# Mutating a nanobody against a polymer-forming cytoskeletal protein

The target was a polymer-forming cytoskeletal protein from the FCB group of bacteria.

Target sequence: MKTDGNIYRHDITISENTIFQGLVMGSITVAPGVIFELRGSAAMDVVLREGSKLELYGQVGRDVVNRGGMIVHNEGEIKGQVVEDWK

Starting nanobody: EVQLVESGGRLVRTGGSLRLSCAASGRTFSISFMGWFRQAPGKEREVVAAISWDSDFTWHADFVKGRFTISRDNAKNTVYLQMNSLKPEDTAVYYCAAFPPGSPNDAADYWGQGTQVTVSS

All structures and outcomes came from computational prediction, not measurement. Numbering is sequential along each chain and follows no antibody scheme.

The starting design rested largely on aromatic side chains. Phe33 in CDR1 lay against target Met25, Gly26, Ala43 and Met44. In CDR2, Phe57 covered target Ser41 to Ala43, Gln59 and Gly61, Trp59 met target Leu23, and Asp54 formed a salt bridge with target Arg62. Phe99 in CDR3 touched target Arg9 and Met25, while framework Phe37 and Val47 met target Arg9 and Ile7, respectively.

## Round 1: D56Q and P104L

D56Q and P104L were examined together, and predicted binding was greatly diminished. Binder Asp56 and Pro104 had only grazed target Lys79 and His10, respectively, yet the variant could not be placed reliably. Such light contacts did not explain the loss.

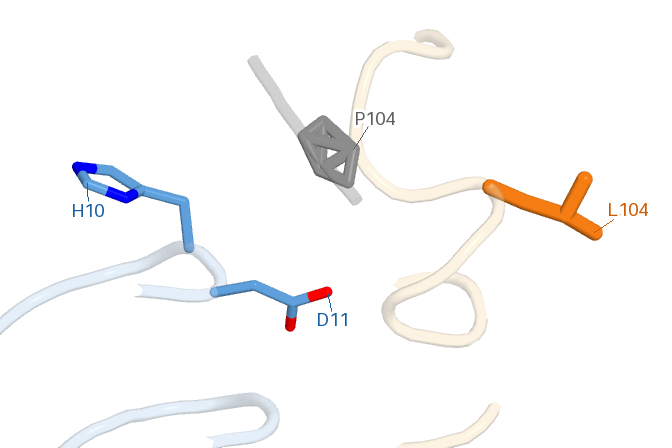
P104L overlaid on the earlier pose, with the old side chain gray, the new one orange, and target His10 and Asp11 blue. Throughout, dashed lines are the polar contacts of just the one model drawn; the description keeps to bonds found in a majority of the models.

## Round 2: S32M, F57M and F99L

The bottom line on S32M, F57M and F99L was poorer predicted binding. Binder Ser32 had no steady partner, but both phenylalanines had lain against the target. Removing the two rings together may explain why no dependable pose emerged.

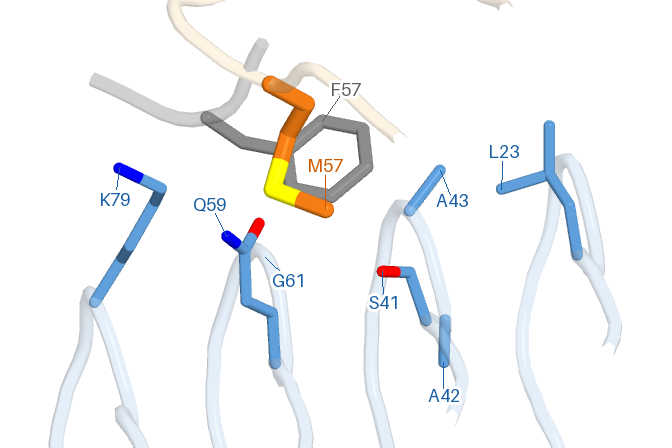
F57M near target Leu23, Ser41 to Ala43 and Gln59.

## Round 3: S55Q, W59L and P104Y

Set against the current lead, the S55Q, W59L and P104Y variant was far inferior in modelled binding. Its placement was uncertain. Binder Ser55 and Pro104 had been peripheral, so losing the indole that met target Leu23 was a plausible, unisolated cause.

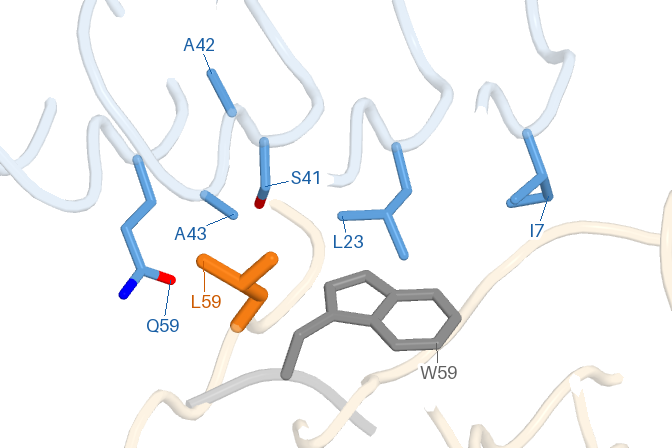
W59L near target Ile7, Leu23 and Ser41.

## Round 4: S32Y, F99W and S103G

In the model, S32Y, F99W and S103G appeared to leave the nanobody worse at binding. Of the replaced residues, only Phe99 had steady partners, target Arg9 and Met25. Without a reliable pose, no single mutation could be blamed.

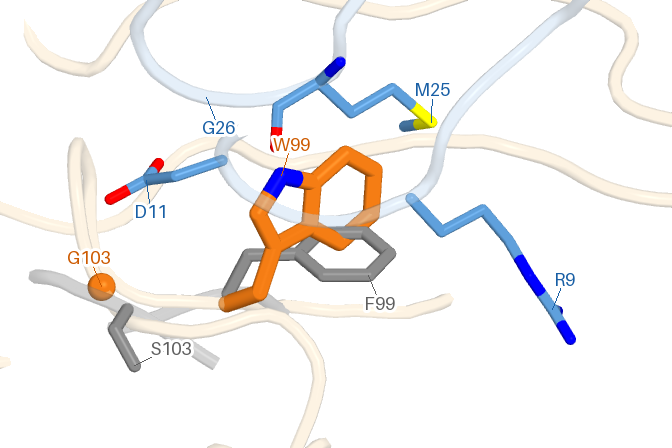
F99W and S103G overlaid on the earlier pose, near target Arg9 and Met25.

## Round 5: F57R, P104R and D106S

Built from the current lead, the F57R, P104R and D106S variant was predicted to be much the weaker binder. It found no convincing pose. All three mutations added net positive charge, possibly unwelcome near target Arg62 and Lys79.

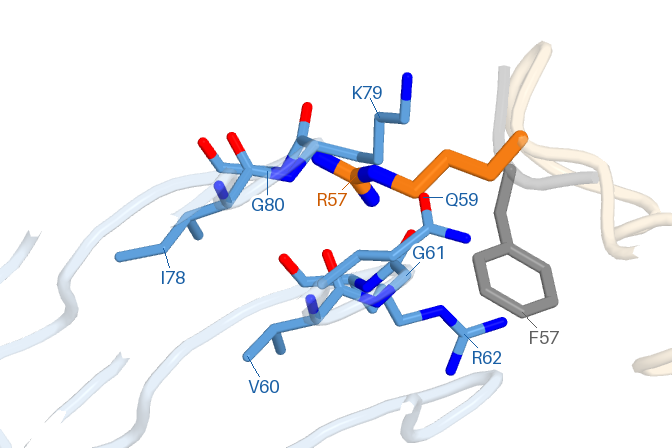
F57R overlaid on the earlier pose, near target Gln59, Arg62 and Lys79.

## Round 6: S55Q, W59V and P104E

Predicted affinity with S55Q, W59V and P104E declined from the current lead. The binding geometry was unresolved, but valine probably could not replace the broad surface that binder Trp59 had offered target Leu23.

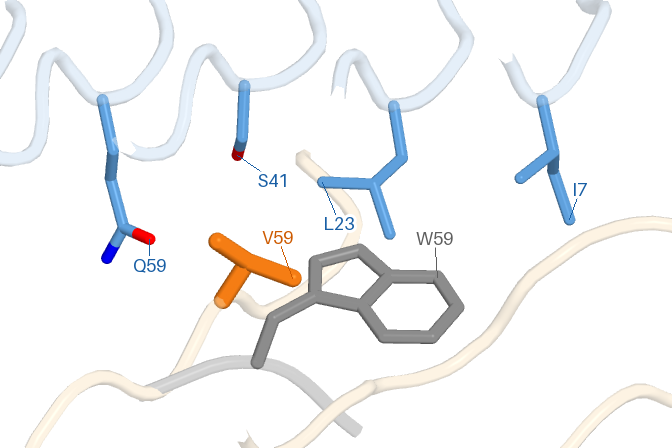
W59V near target Ile7, Leu23, Ser41 and Gln59.

## Round 7: S32L, F57M and P104L

When S32L, F57M and P104L were examined, computed binding fell sharply. No trustworthy pose remained. Flexible methionine may have covered target Ser41 to Ala43 poorly, and losing the proline may have loosened CDR3.

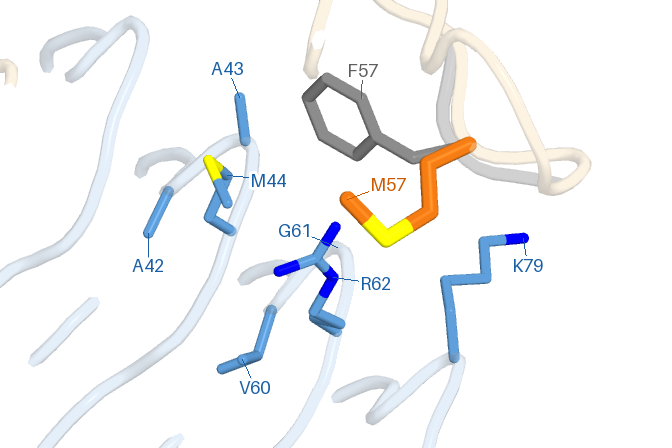
F57M overlaid on the earlier pose, near target Ala42, Ala43 and Gly61.

## Round 8: D56Y and T58H

The verdict on D56Y and T58H was much poorer predicted binding. Binder Asp56 had brushed target Lys79, and the Thr58 backbone had hydrogen-bonded to target Gln59. Two bulkier residues may have disturbed CDR2, though the variant's placement was too uncertain to tell.

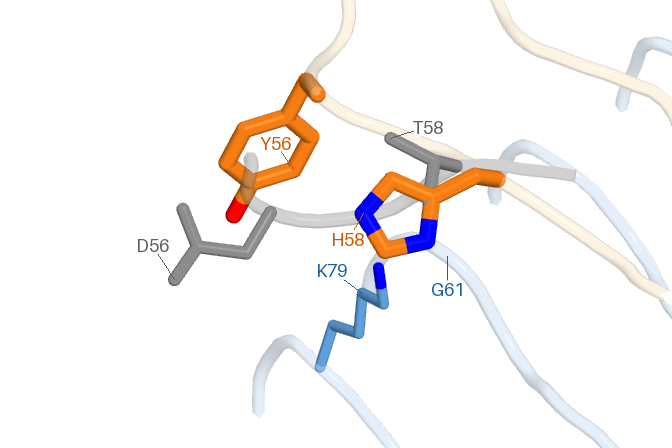
D56Y and T58H near target Gly61 and Lys79.

## Round 9: F29D and P100L

Compared with the current lead, still the starting design, the F29D and P100L variant showed inferior predicted binding. It lacked a reliable pose. Neither original residue had steadily touched the target, so contacts offered no explanation.

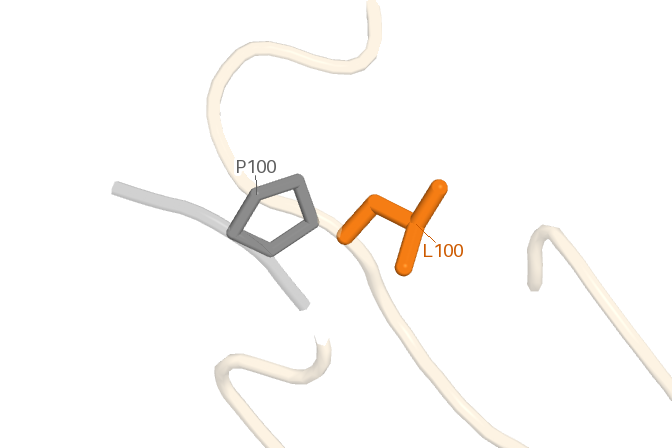
P100L, with no target residue close enough to draw.

## Round 10: F57L, F99W and S103G

In the model, F57L, F99W and S103G appeared to make the nanobody better at binding, and the variant became the current lead. Binder Leu57 kept the phenylalanine's partners except target Gly61, Trp99 retained target Arg9 and Met25, and Gly103 grazed that arginine.

The pose shifted. Binder Phe33 exchanged target Met44 for Leu23, the Thr58 backbone bonded to target Ser41, and Trp59 hydrogen-bonded to the backbone of target Gln21. Because F99W and S103G had fared worse alongside S32Y, the accompanying mutation evidently mattered. The smaller leucine perhaps allowed the nanobody to reseat.

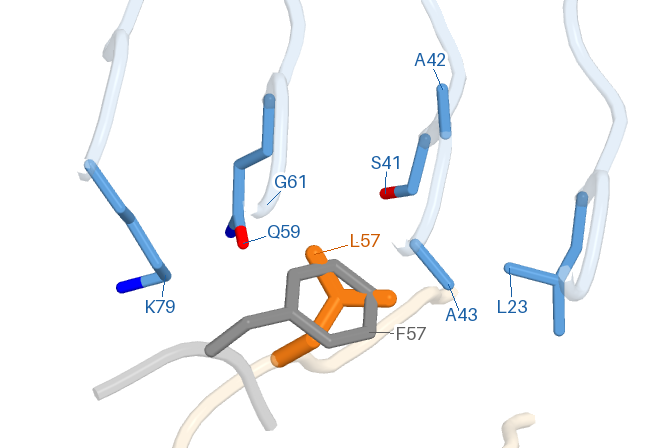
F57L near target Ser41 to Ala43, Gln59 and Gly61.

## Round 11: P101W

The P101W variant, built from the new lead, was computed to be the weaker binder. Binder Pro101 had lightly touched target Arg9, whereas tryptophan found no steady partner. Proline's value may have lain in shaping the loop.

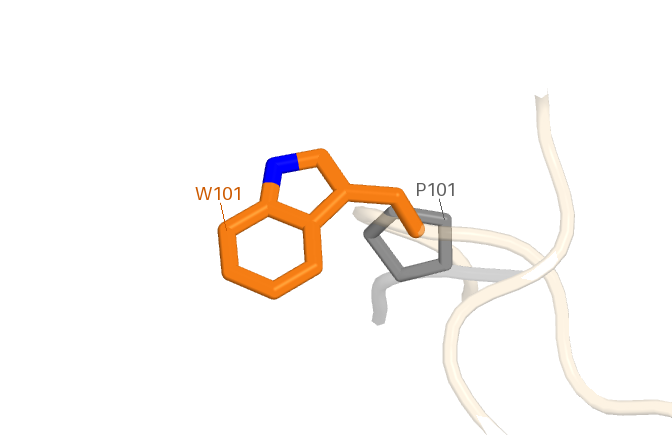
P101W, with no target residue within drawing distance.

## Round 12: M34V and D106N

Expected affinity with M34V and D106N improved on the current lead, and both were kept. Binder position 34 stayed out of steady contact. Unlike the unengaged aspartate, Asn106 lay against target Asn6 and hydrogen-bonded to it and to the backbone of target Ile7. Binder Thr58 also gained a bond to target Gln59. An amide can donate hydrogen bonds where a carboxylate cannot, which plausibly helped, although M34V may have contributed.

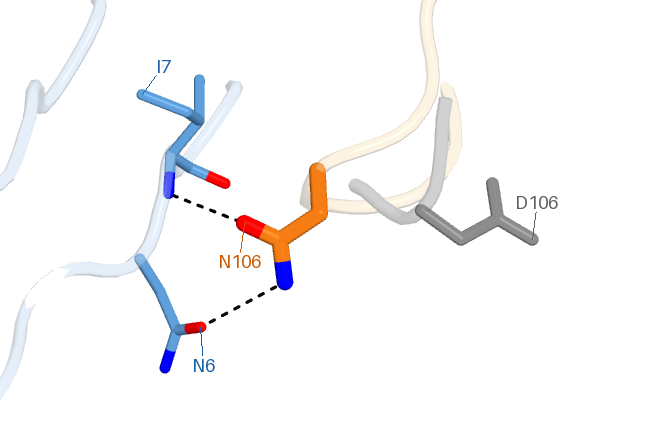
D106N beside target Asn6 and Ile7.

## Round 13: T58S

T58S was examined alone, and predicted binding was essentially unaffected. Serine kept the backbone bond to target Ser41 but lost the bonds to target Gln59, suggesting that these added little. Threonine stayed.

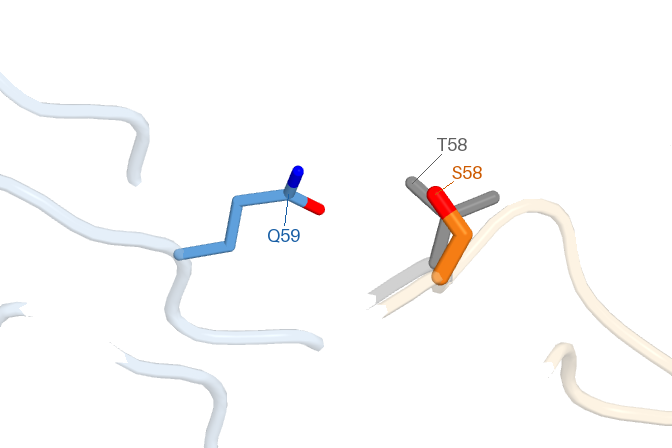
T58S beside target Gln59.

## Round 14: T58S, W99Y and N106Y

The bottom line on T58S, W99Y and N106Y was poorer modelled binding. Binder Ser58 kept its backbone bonds, and Tyr99 still met target Arg9 and Met25. Tyr106, however, lost the links to target Asn6 and Ile7, the likeliest cost. Binder Lys65 also lost a bond to the backbone of target Arg39.

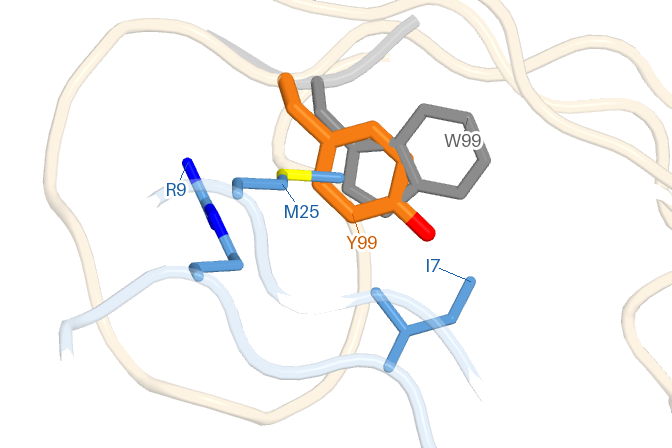
W99Y near target Ile7, Arg9 and Met25.

## Round 15: L57Q, W59N and G103W

Against the current lead, the L57Q, W59N and G103W variant was far inferior in predicted binding. No reliable pose emerged. Binder Leu57 had covered target Ser41 to Ala43, while Trp59 had nestled among target Ile7, Gly22, Leu23, Gly40 and Ser41. Polar amides probably could not replace that packing, and bulk at binder position 103, beside target Arg9, may have compounded the loss.

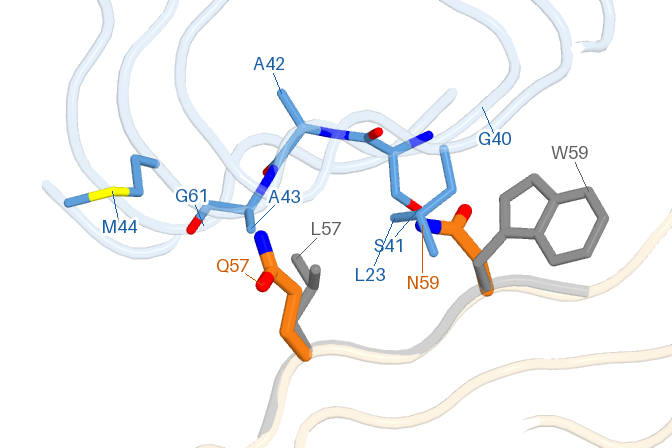
W59N and L57Q overlaid on the earlier pose, near target Leu23 and Gly40 to Met44.

## Round 16: P100I

In the model, P100I appeared to leave the nanobody better at binding, and it was carried forward. Both residues made a backbone hydrogen bond to target Arg9, so the contacts did not explain the gain.

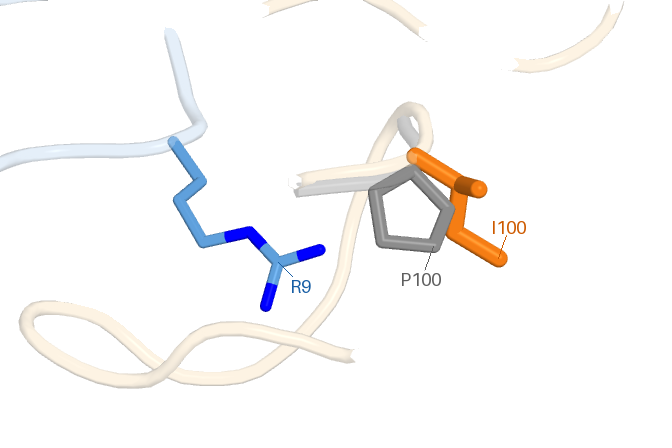
P100I beside target Arg9.

## Round 17: W99Y and G102R

Made from the current lead, the W99Y and G102R variant was predicted to bind far more weakly. Binder Tyr99 kept target Met25 but traded Arg9 for Ile7. Arg102 lost the glycine's backbone bond to target Arg9 and merely brushed it. Charge repulsion or reduced backbone freedom could have been responsible.

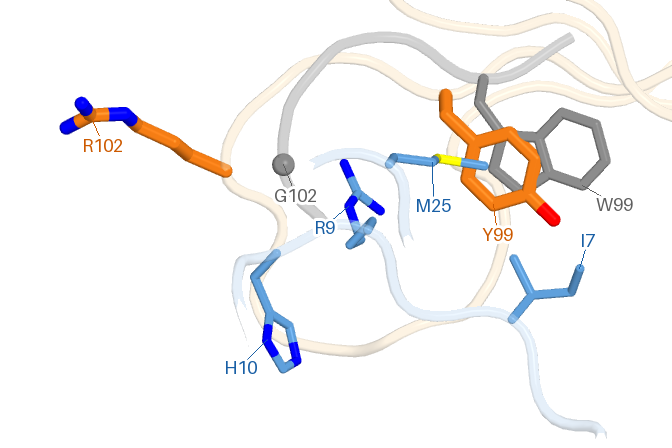
W99Y and G102R near target Ile7, Arg9, His10 and Met25.

## Round 18: S32Y, L57I and N105S

Predicted affinity with S32Y, L57I and N105S rose above the current lead, and all three were adopted. Where serine had been idle, binder Tyr32 lay against target Met25 and hydrogen-bonded to its backbone. Ile57 kept target Ala43 but exchanged Ser41 and Ala42 for Gly61 and Lys79. Ser105 turned a glancing contact with target Arg9 into a backbone bond, while Trp99 left that arginine. The credit could not be divided.

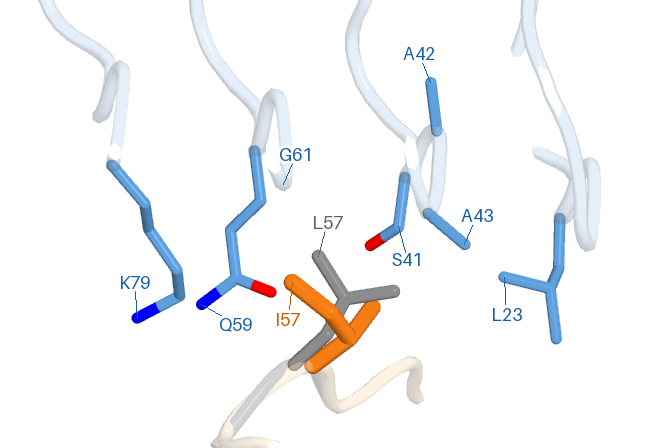
L57I near target Ser41 to Ala43, Gly61 and Lys79.

## The resulting design

The round 18 variant was the best overall, with a confidently modelled interface and far better predicted binding than the start. It carried S32Y, M34V, F57I, F99W, P100I, S103G, N105S and D106N.

Final sequence: EVQLVESGGRLVRTGGSLRLSCAASGRTFSIYFVGWFRQAPGKEREVVAAISWDSDITWHADFVKGRFTISRDNAKNTVYLQMNSLKPEDTAVYYCAAWIPGGPSNAADYWGQGTQVTVSS

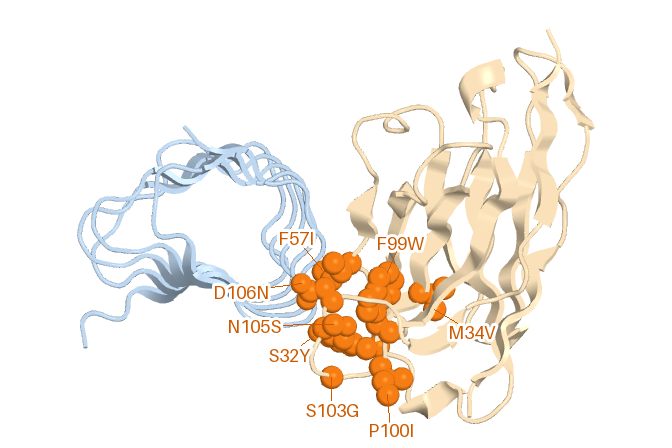
The final complex, with the target pale blue, the binder pale orange and side chains differing from the start as orange spheres.

## What this target wanted

The predictions favored a nonpolar center edged with hydrogen bonds. Binder aromatics Tyr32, Phe33 and Trp99 gathered around target Met25. Binder Trp59 covered target Ile7 and Leu23 while bonding to the backbone of Gln21 and Gly22. A branched aliphatic residue at binder position 57 suited the surface around target Ala43.

They also favored a CDR3 that engaged target Arg9, through the backbones of binder Gly102, Ser105 and Ala107 and a salt bridge from Asp109. Binder Asn106 finally bonded to that arginine's backbone and to target His10. Single mutations supported isoleucine over proline at binder position 100 and proline over tryptophan at 101, while 58 accepted threonine or serine.

The predictions disfavored variants that shrank binder Trp59, put methionine or a polar residue at 57, replaced Asp56 or Pro104, or added bulk at 102, 103 or 106. These warnings came from combined mutations, and context mattered: S32Y, F99W and S103G lost together, yet all three ended in the best design.